# Shaping a Nanobody Interface Against CyaY

The target was CyaY, an iron-sulfur cluster assembly protein from Gammaproteobacteria and a bacterial relative of frataxin. The site lay mainly on the strands of its β-sheet and extended into adjoining loops.

Target sequence: MTDSEYAQLADNTLFAIEEAVENCSVDIDYENNGGILTLTFANMSKIVINRQPPVQQLWVASKLGGFHFNYVAGQWVSDDKQATELFTVLSQLCSAQACEPVTLTSP

Starting binder, a nanobody (VHH) of 117 residues: QVQLAESGGGLVQPGGSLRLSCSASGGLDGIQLVGWYRQAPGKQRELVASIILSVGDMTNYADSVKGRFTISRDNVEKRVYLEMNNLKPEDTAVYYCNADYGNVYYWGQGTQVTVSS

Predicted structure:
């Protein structure tokens, strides 16, 4: 995909994550600065989602590990053997760091 | 325009270590994220490590280098380092520093790392 298509797709995805966080039942603070989206939990832990334009990926950093996503067939899918969809991974990480069930859904 | 400079590449035997350095002409102020990328002959460029300077130096690594490579910043020297330990022949590549300011990013010229017996 072109650099412009990637930029649009990545920005739309970060916005979708923000909306999912606002709409979930758990109080998670978020801040987006220049395409680096930071989620902050009550225990002060963080999840950071950022663009990686040169490789056309999204990267997710947390204390539980790092995850790297390629856009494949209309979905962001992790580049590991699990090939897990982005919102599924984010829901797992948010649940762990909030210490309660969190489900983030793509709008 | 920002100028990036990498240094520290070279030839090393398997199991050896190298430390790459990246500096920016204006220092580190304003940089949100630094990434180290590599490209081996005939392969696509891949991101091996990143440090998010704007979010408490949070780091992230490719699975292939995790536990062997460490990315860090030095505020005194105004540099970002990639410490590479236990190097393997598959680590042979040109390594590039990328400084991302949010709306724009810049590449260094690259430094060759060769791991060969």
């Amino acid at each position: 995909m072109t650099d412009s298509e990637y930029a649009q797709l990545a920005d739309n995805t970060l916005f979708a994550i923000e909306e999912a966080v606002e709409n979930c039942s758990v109080d998670i603070d978020y801040e987006n600065n220049g395409g680096i989206l930071t989620l902050t939990f009550a225990n002060m832990s963080k999840i950071v989602i950022n663009r990686q334009p040169p490789v056309q990926q999204l990267w997710v950093a947390s204390k539980l590990g790092g995850f790297h996503f390629n856009y494949v067939a209309g979905q962001w899918v992790s580049d590991d053997k699990q090939a897990t969809e982005l919102f599924t991974v984010l829901s797992q990480l948010c649940s762990a760091q909030a210490c309660e069930p969190v489900t983030l859904t793509s709008p | 325009q920002v100028q990036l400079a990498e240094s520290g590449g070279g030839l090393v035997q398997p199991g050896g270590s190298l430390r790459l350095s990246c500096s920016a002409s204006g220092g580190l102020d304003g940089i949100q994220l630094v990434g180290w990328y590599r490209q081996a002959p005939g392969k696509q460029r891949e991101l091996v490590a990143s440090i998010i300077l704007s979010v408490g130096d949070m780091t992230n690594y490719a699975d292939s280098v995790k536990g062997r490579f460490t990315i860090s910043r030095d505020n005194v020297e105004k540099r970002v380092y990639l410490e590479m330990n236990n190097l393997k022949p598959e680590d042979t590549a040109v390594y590039y520093c990328n400084a991302d300011y949010g709306n724009v990013y810049y590449w260094g010229q690259g430094t060759q790392v060769t791991v060969s017996s």

Numbering runs sequentially along each chain and follows no antibody scheme. All structures and binding changes were computed, not measured, and reflect how a structure prediction model rated each variant's interface.

At the start, the nanobody used its framework as well as its complementarity-determining regions (CDRs). Framework residues Y37, L47 and W107 together covered target Q52, P54, V55 and W59, while framework N60 and Y61 hydrogen-bonded to target H68. From the CDRs, Q32, I52 and M58 lay across a hydrophobic patch formed by target I36, V48 and A61. Each design was built on the best sequence so far, called the current lead, and compared with it.

## Design 1: L33Y/Y105V

L33Y in CDR1, combined with Y105V in CDR3, was predicted to impair binding severely. Binder L33 had only grazed target I36, N50 and Q52, whereas binder Y105 had rested against target P53 and P54. The variant could not be placed reliably, so its contacts were unknown, and the loss could not be assigned to either mutation.

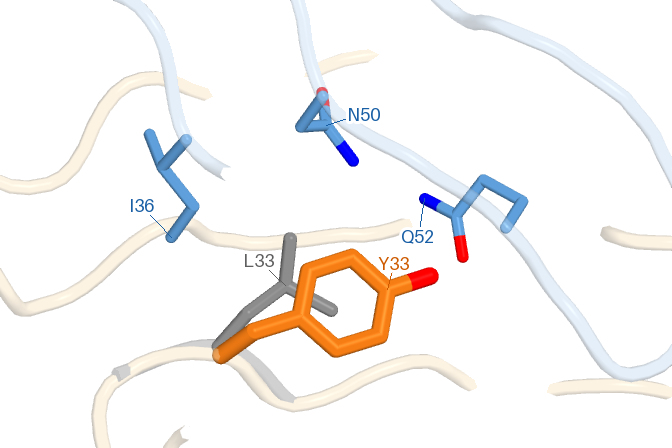
L33Y is overlaid on the earlier design's pose near target I36, N50 and Q52, with the old side chain gray, the new one orange and target residues blue. Here and below, any dashes link polar atoms that lie close in one sampled model; only those that persist from model to model count as bonds in the text.

## Design 2: Y105D

The single CDR3 mutation Y105D was predicted to be strongly deleterious. No dependable model of the complex emerged. Aromatic rings often stack well on proline, so a short, charged aspartate was probably a poor substitute for tyrosine beside target P53 and P54. The starting sequence remained the current lead.

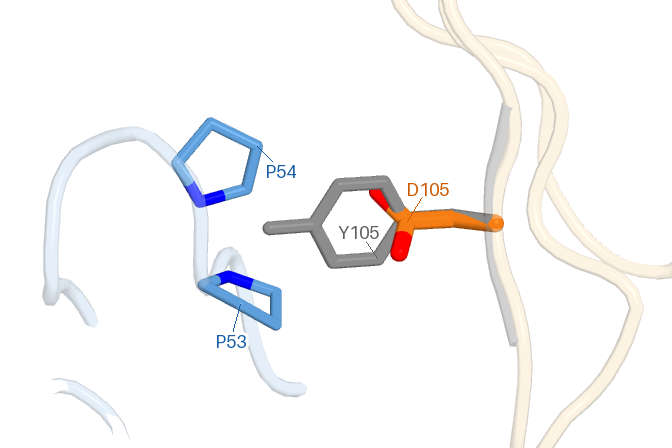
Y105D is overlaid on the earlier design's pose beside target P53 and P54.

## Design 3: S50T/G102D

Together, S50T in CDR2 and G102D in CDR3 were predicted to improve binding. Binder S50 had brushed target Q52 and W59, and threonine, with its extra methyl group, packed against W59. Binder D102 made no persistent contact, giving up the backbone hydrogen bond that glycine had formed with target R51.

Nearby, binder N103 now hydrogen-bonded to target R51 and met target G34. Binder M58 also reached target S62, while binder Y105 lost target P54. Neither mutation could be credited alone, and both were carried forward in the current lead.

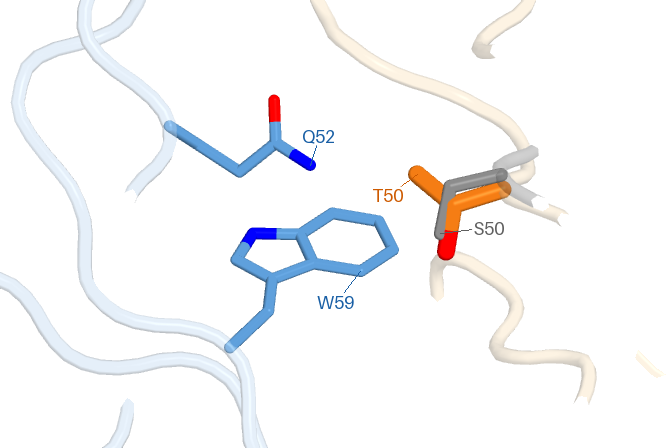
S50T is shown with target Q52 and W59.

## Design 4: L33T

With L33T in CDR1, the nanobody was predicted to bind worse. In the current lead, L33 packed against target N50, but the shorter threonine only skimmed target I36 and N50. The reach of leucine seemed to matter, and it was retained.

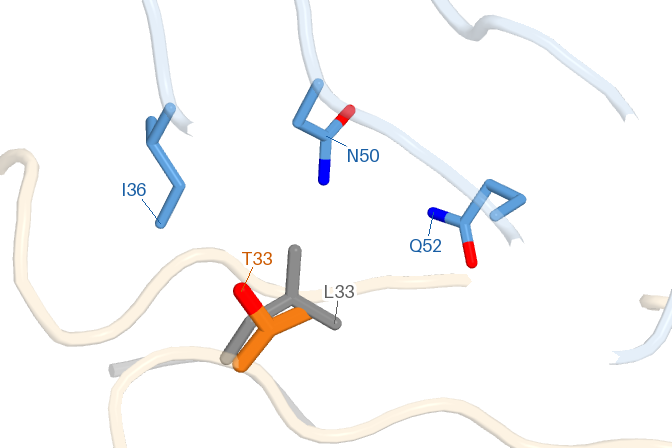
L33T is shown near target I36, N50 and Q52.

## Design 5: L33W/I52T

Pairing L33W in CDR1 with I52T in CDR2 was predicted to be deleterious. The tryptophan kept leucine's contact with target N50 and added target I36. At binder position 52, threonine still met target I36 but lost target V48. Poorer coverage of the hydrophobic patch may have outweighed the new contact, although the mutations were not separated. Neither was kept.

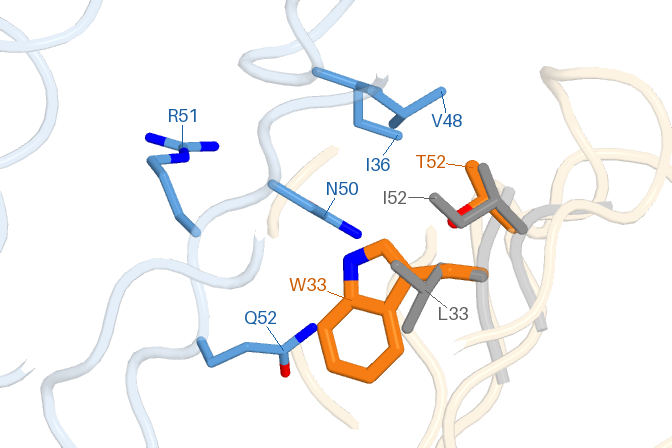
L33W/I52T is shown with target I36, V48, N50, R51 and Q52.

## Design 6: Q32Y/V55Y

The design carrying Q32Y in CDR1 and V55Y in CDR2 was predicted to bind far worse and was discarded. Binder Q32 had lain against target I36, and binder V55 against target V48. The aromatic rings may have been too bulky for these places, but without a trustworthy pose that remained conjecture.

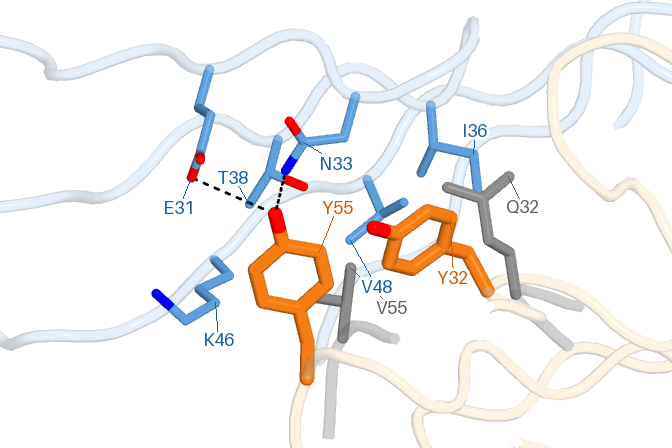
Q32Y/V55Y appears with target E31, N33, I36, T38, K46 and V48.

## Design 7: Y105I

Y105I in CDR3 was predicted to impair binding. Isoleucine preserved the packing on target P53, yet binder N103 lost its contact with target G34 and its hydrogen bond to target R51. An aliphatic side chain could apparently cover the proline without supporting the rest of the loop as tyrosine did. The current lead kept Y105.

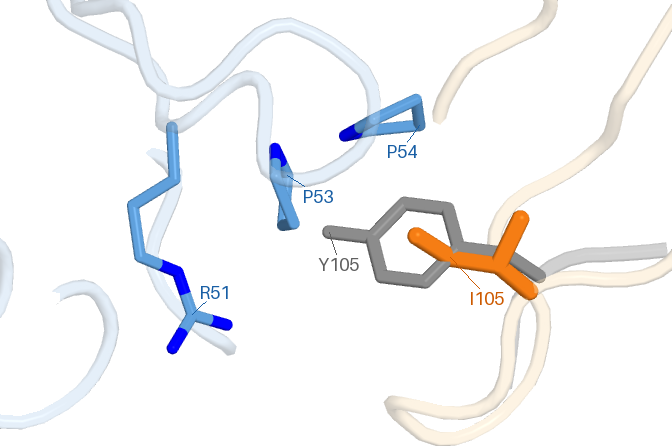
Y105I is shown beside target R51, P53 and P54.

## Design 8: S54A/T59L

The CDR2 pair S54A/T59L was predicted to be highly deleterious. Binder S54 had made only glancing contact with target I36, which alanine did not sustain. At binder position 59, threonine and leucine alike scarcely reached target A61. These contacts did not explain so large a loss. Both mutations were dropped.

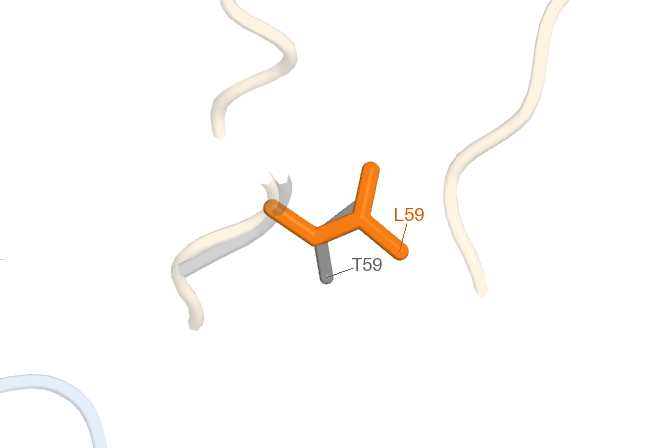
T59L is shown with no target residue close enough to be drawn.

## Design 9: Y105N

With Y105N in CDR3, the nanobody was predicted to bind much worse. Tyrosine had packed on target P53, whereas the variant had no reliable pose and was set aside. Because asparagine is uncharged, charge alone was unlikely to explain the earlier result with aspartate. Loss of a large, mostly nonpolar surface fitted both results, as well as the milder penalty for isoleucine.

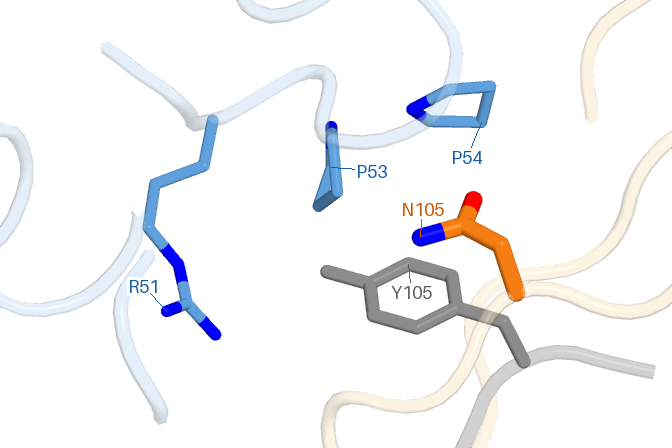
Y105N appears with target R51, P53 and P54.

## Design 10: N103T

N103T in CDR3 was predicted to be roughly neutral. Threonine maintained the contact with target G34 but lacked asparagine's hydrogen bond to target R51. That bond probably contributed little, as often happens when water can satisfy the same polar groups. The current lead was unchanged.

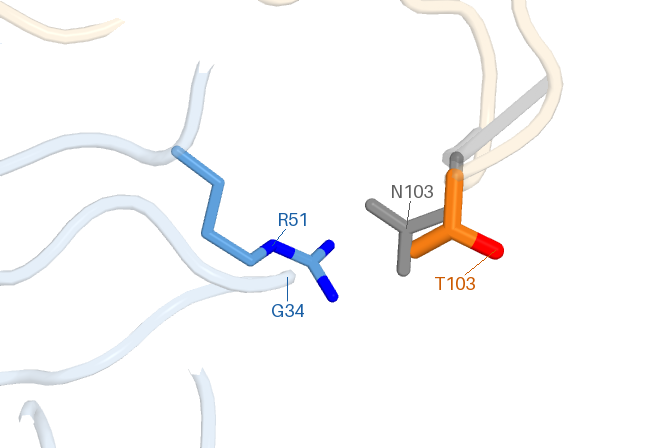
N103T is shown with target G34 and R51.

## Design 11: Q32L/L33S

The adjacent CDR1 mutations Q32L/L33S were predicted to impair binding and were not adopted. Binder L32 packed on target I36, as glutamine had, but binder S33 hardly reached target N50. The resemblance to L33T suggested a cost for shortening residue 33, though a contribution from Q32L could not be excluded.

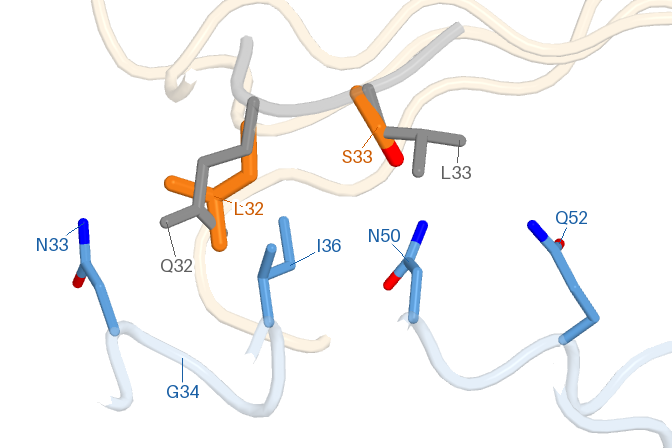
Q32L/L33S is shown with target N33, G34, I36, N50 and Q52.

## Design 12: I52Y

I52Y in CDR2 was predicted to be deleterious. Isoleucine had bridged target I36 and V48. Tyrosine left I36, packed on target V48, N50 and A61, and hydrogen-bonded to N50. Binder T50 gained a hydrogen bond to target Q52, while binder L33 lost its packing on target N50. The new interactions apparently did not repay the displaced ones, and isoleucine stayed.

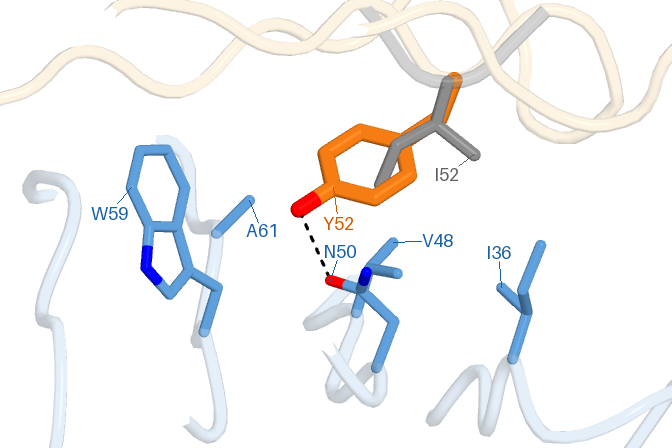
I52Y is shown among target I36, V48, N50, W59 and A61.

## Design 13: S54V/Y105V

Combining S54V in CDR2 with Y105V in CDR3 was predicted to impair binding greatly. In the current lead, S54 grazed target I36 and Y105 covered target P53. The variant yielded no convincing complex and was rejected. Removal of the tyrosine was a plausible cause, given the single mutations there, but Y105V was never examined alone.

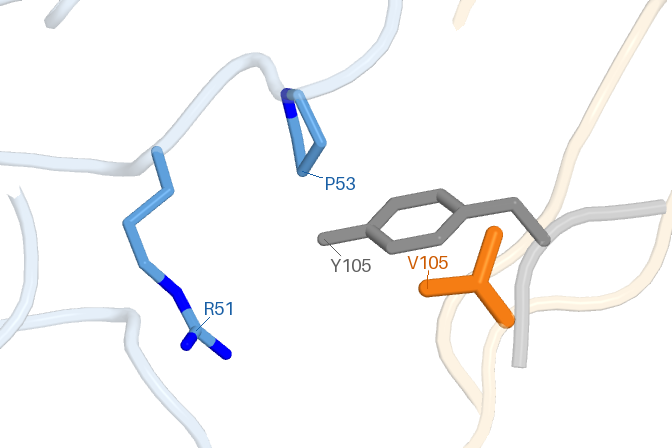
Y105V is shown near target R51 and P53.

## Design 14: I52S/Y105R

The design with I52S in CDR2 and Y105R in CDR3 was predicted to bind far worse. It put a small polar residue where isoleucine had covered target I36 and V48, and a charged one where tyrosine had met target P53. Either could have disrupted nonpolar packing, but the pose was too uncertain to tell. Neither was carried forward.

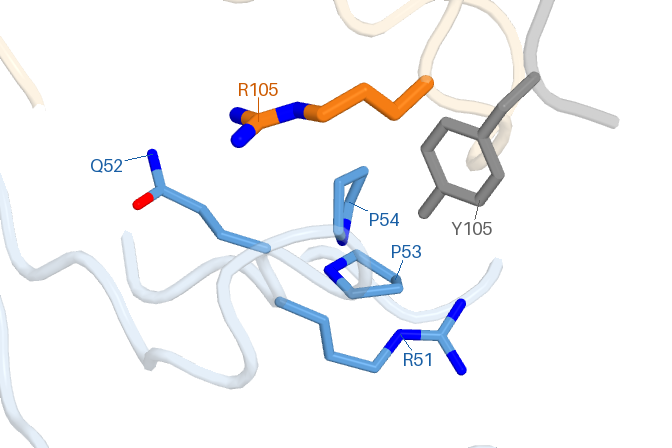
Y105R appears with target R51, Q52, P53 and P54.

## Design 15: D100Y

D100Y in CDR3 was predicted to be beneficial. Aspartate had made no lasting contact with the target. Tyrosine packed on target G34 and I36 and hydrogen-bonded to the G34 backbone and to target R51, while binder N103 lost its contacts with both G34 and R51.

Tyrosine probably suited this spot because it offered both a nonpolar ring and hydrogen-bonding capacity at the edge of the hydrophobic patch. Y100 joined T50 and D102 in the current lead.

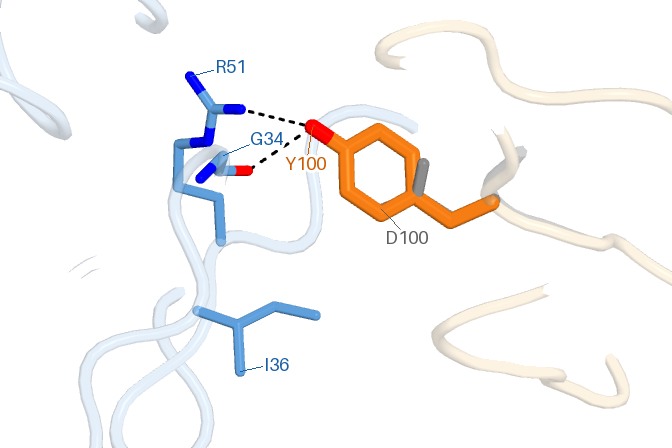
D100Y is shown with target G34, I36 and R51.

## Design 16: V55I

V55I in CDR2 was predicted to impair binding sharply. In the current lead, binder V55 lay against target K46 and V48. Isoleucine kept these contacts and added target T38, so no lost contact accounted for the result. The larger side chain may have crowded a close fit, and valine was retained.

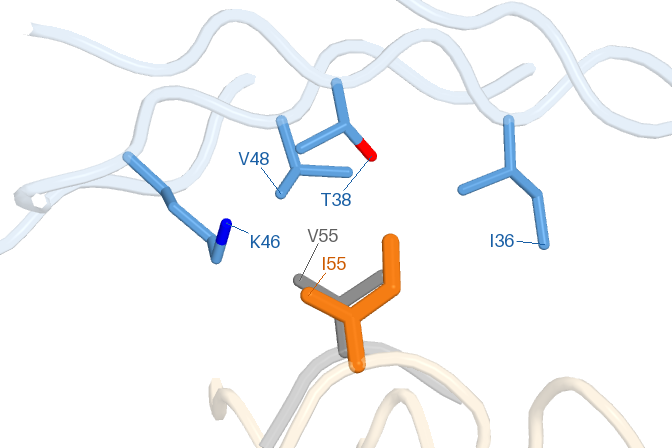
Binder mutation V55I is shown near target I36, T38, K46 and V48.

## Design 17: T50D

With T50D in CDR2, the nanobody was predicted to bind better. Aspartate preserved threonine's packing on target W59 and added hydrogen bonds to target N50 and Q52. Binder N60 also gained contact with target G66. A carboxylate readily accepts hydrogen bonds from asparagine and glutamine amides, which likely offset the cost of bringing a charge into the interface. D50 replaced T50 in the current lead.

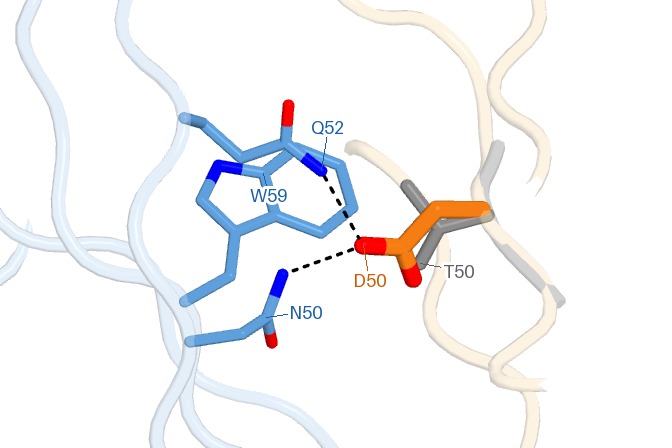
T50D is shown with target N50, Q52 and W59.

## Design 18: I52L

The CDR2 mutation I52L was predicted to be strongly deleterious and was not kept. Leucine retained isoleucine's contacts with target I36 and V48 and extended to target N50, which binder L33 no longer packed against. The same exchange had accompanied I52Y. Since leucine and isoleucine are isomers, the result suggested that shape mattered here beyond hydrophobicity.

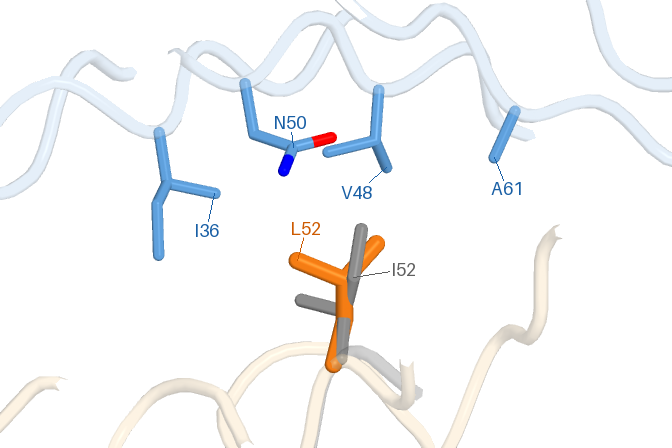
I52L appears with target I36, V48, N50 and A61.

## Design 19: I52F/V55L

I52F/V55L, both in CDR2, was predicted to impair binding severely. Binder I52 had covered target I36 and V48, with binder V55 also resting on V48. The variant could not be positioned with confidence. Enlarging both residues may have overfilled their shared space, though their effects were not separated. The current lead stood.

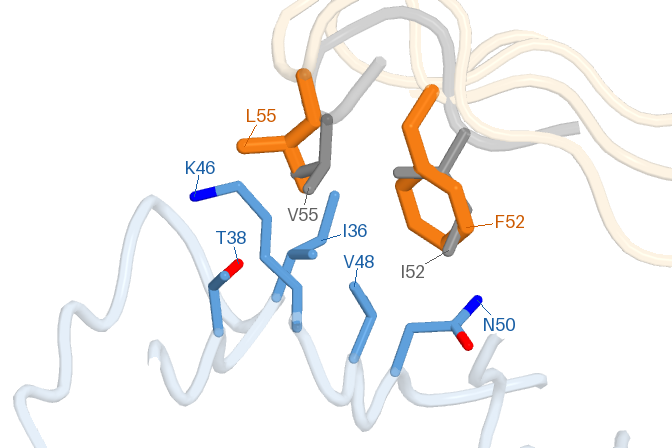
I52F/V55L is shown with target I36, T38, K46, V48 and N50.

## The final design

Design 17 was the best overall. It differed from the start by S50D/D100Y/G102D and was predicted to bind far better, with a confidently modelled interface.

Final sequence: QVQLAESGGGLVQPGGSLRLSCSASGGLDGIQLVGWYRQAPGKQRELVADIILSVGDMTNYADSVKGRFTISRDNVEKRVYLEMNNLKPEDTAVYYCNAYYDNVYYWGQGTQVTVSS

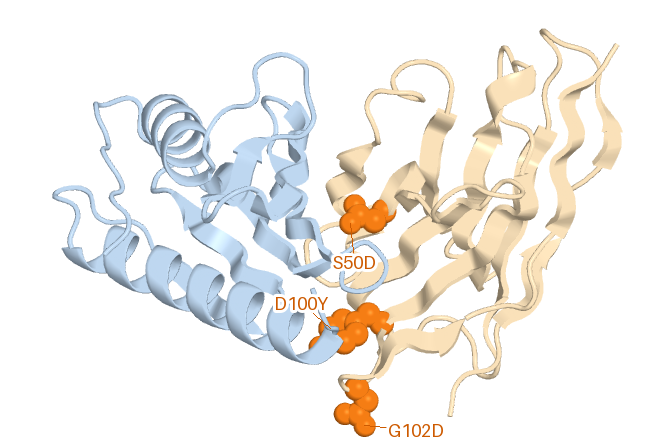
The final complex is shown with the target pale blue, the binder pale orange and the side chains that differ from the start as orange spheres.

## What CyaY wants from a binder

The predictions favored close nonpolar packing bordered by well-matched hydrogen bonds. The clearest gains came from aspartate at binder position 50, facing target N50 and Q52, and tyrosine at binder position 100, spanning target G34, I36 and R51. Binder D102 made no stable contact, and its own value was unresolved.

Elsewhere, the predictions favored the original residues: aromatic Y105 on target P53, β-branched I52 on target I36 and V48, compact V55 on target V48, and L33 reaching target N50. Binder Q32 and M58 and framework Y37, L47, N60, Y61 and W107 completed the interface, though none was mutated singly.

The changes to avoid were small polar residues at binder position 105, shortening at 33, enlargement at 55 and reshaping at 52, along with the S54A/T59L pair. Even conservative mutations over the hydrophobic patch carried large predicted penalties, so the predictions favored leaving that packing intact and adding interactions from underused positions beside it.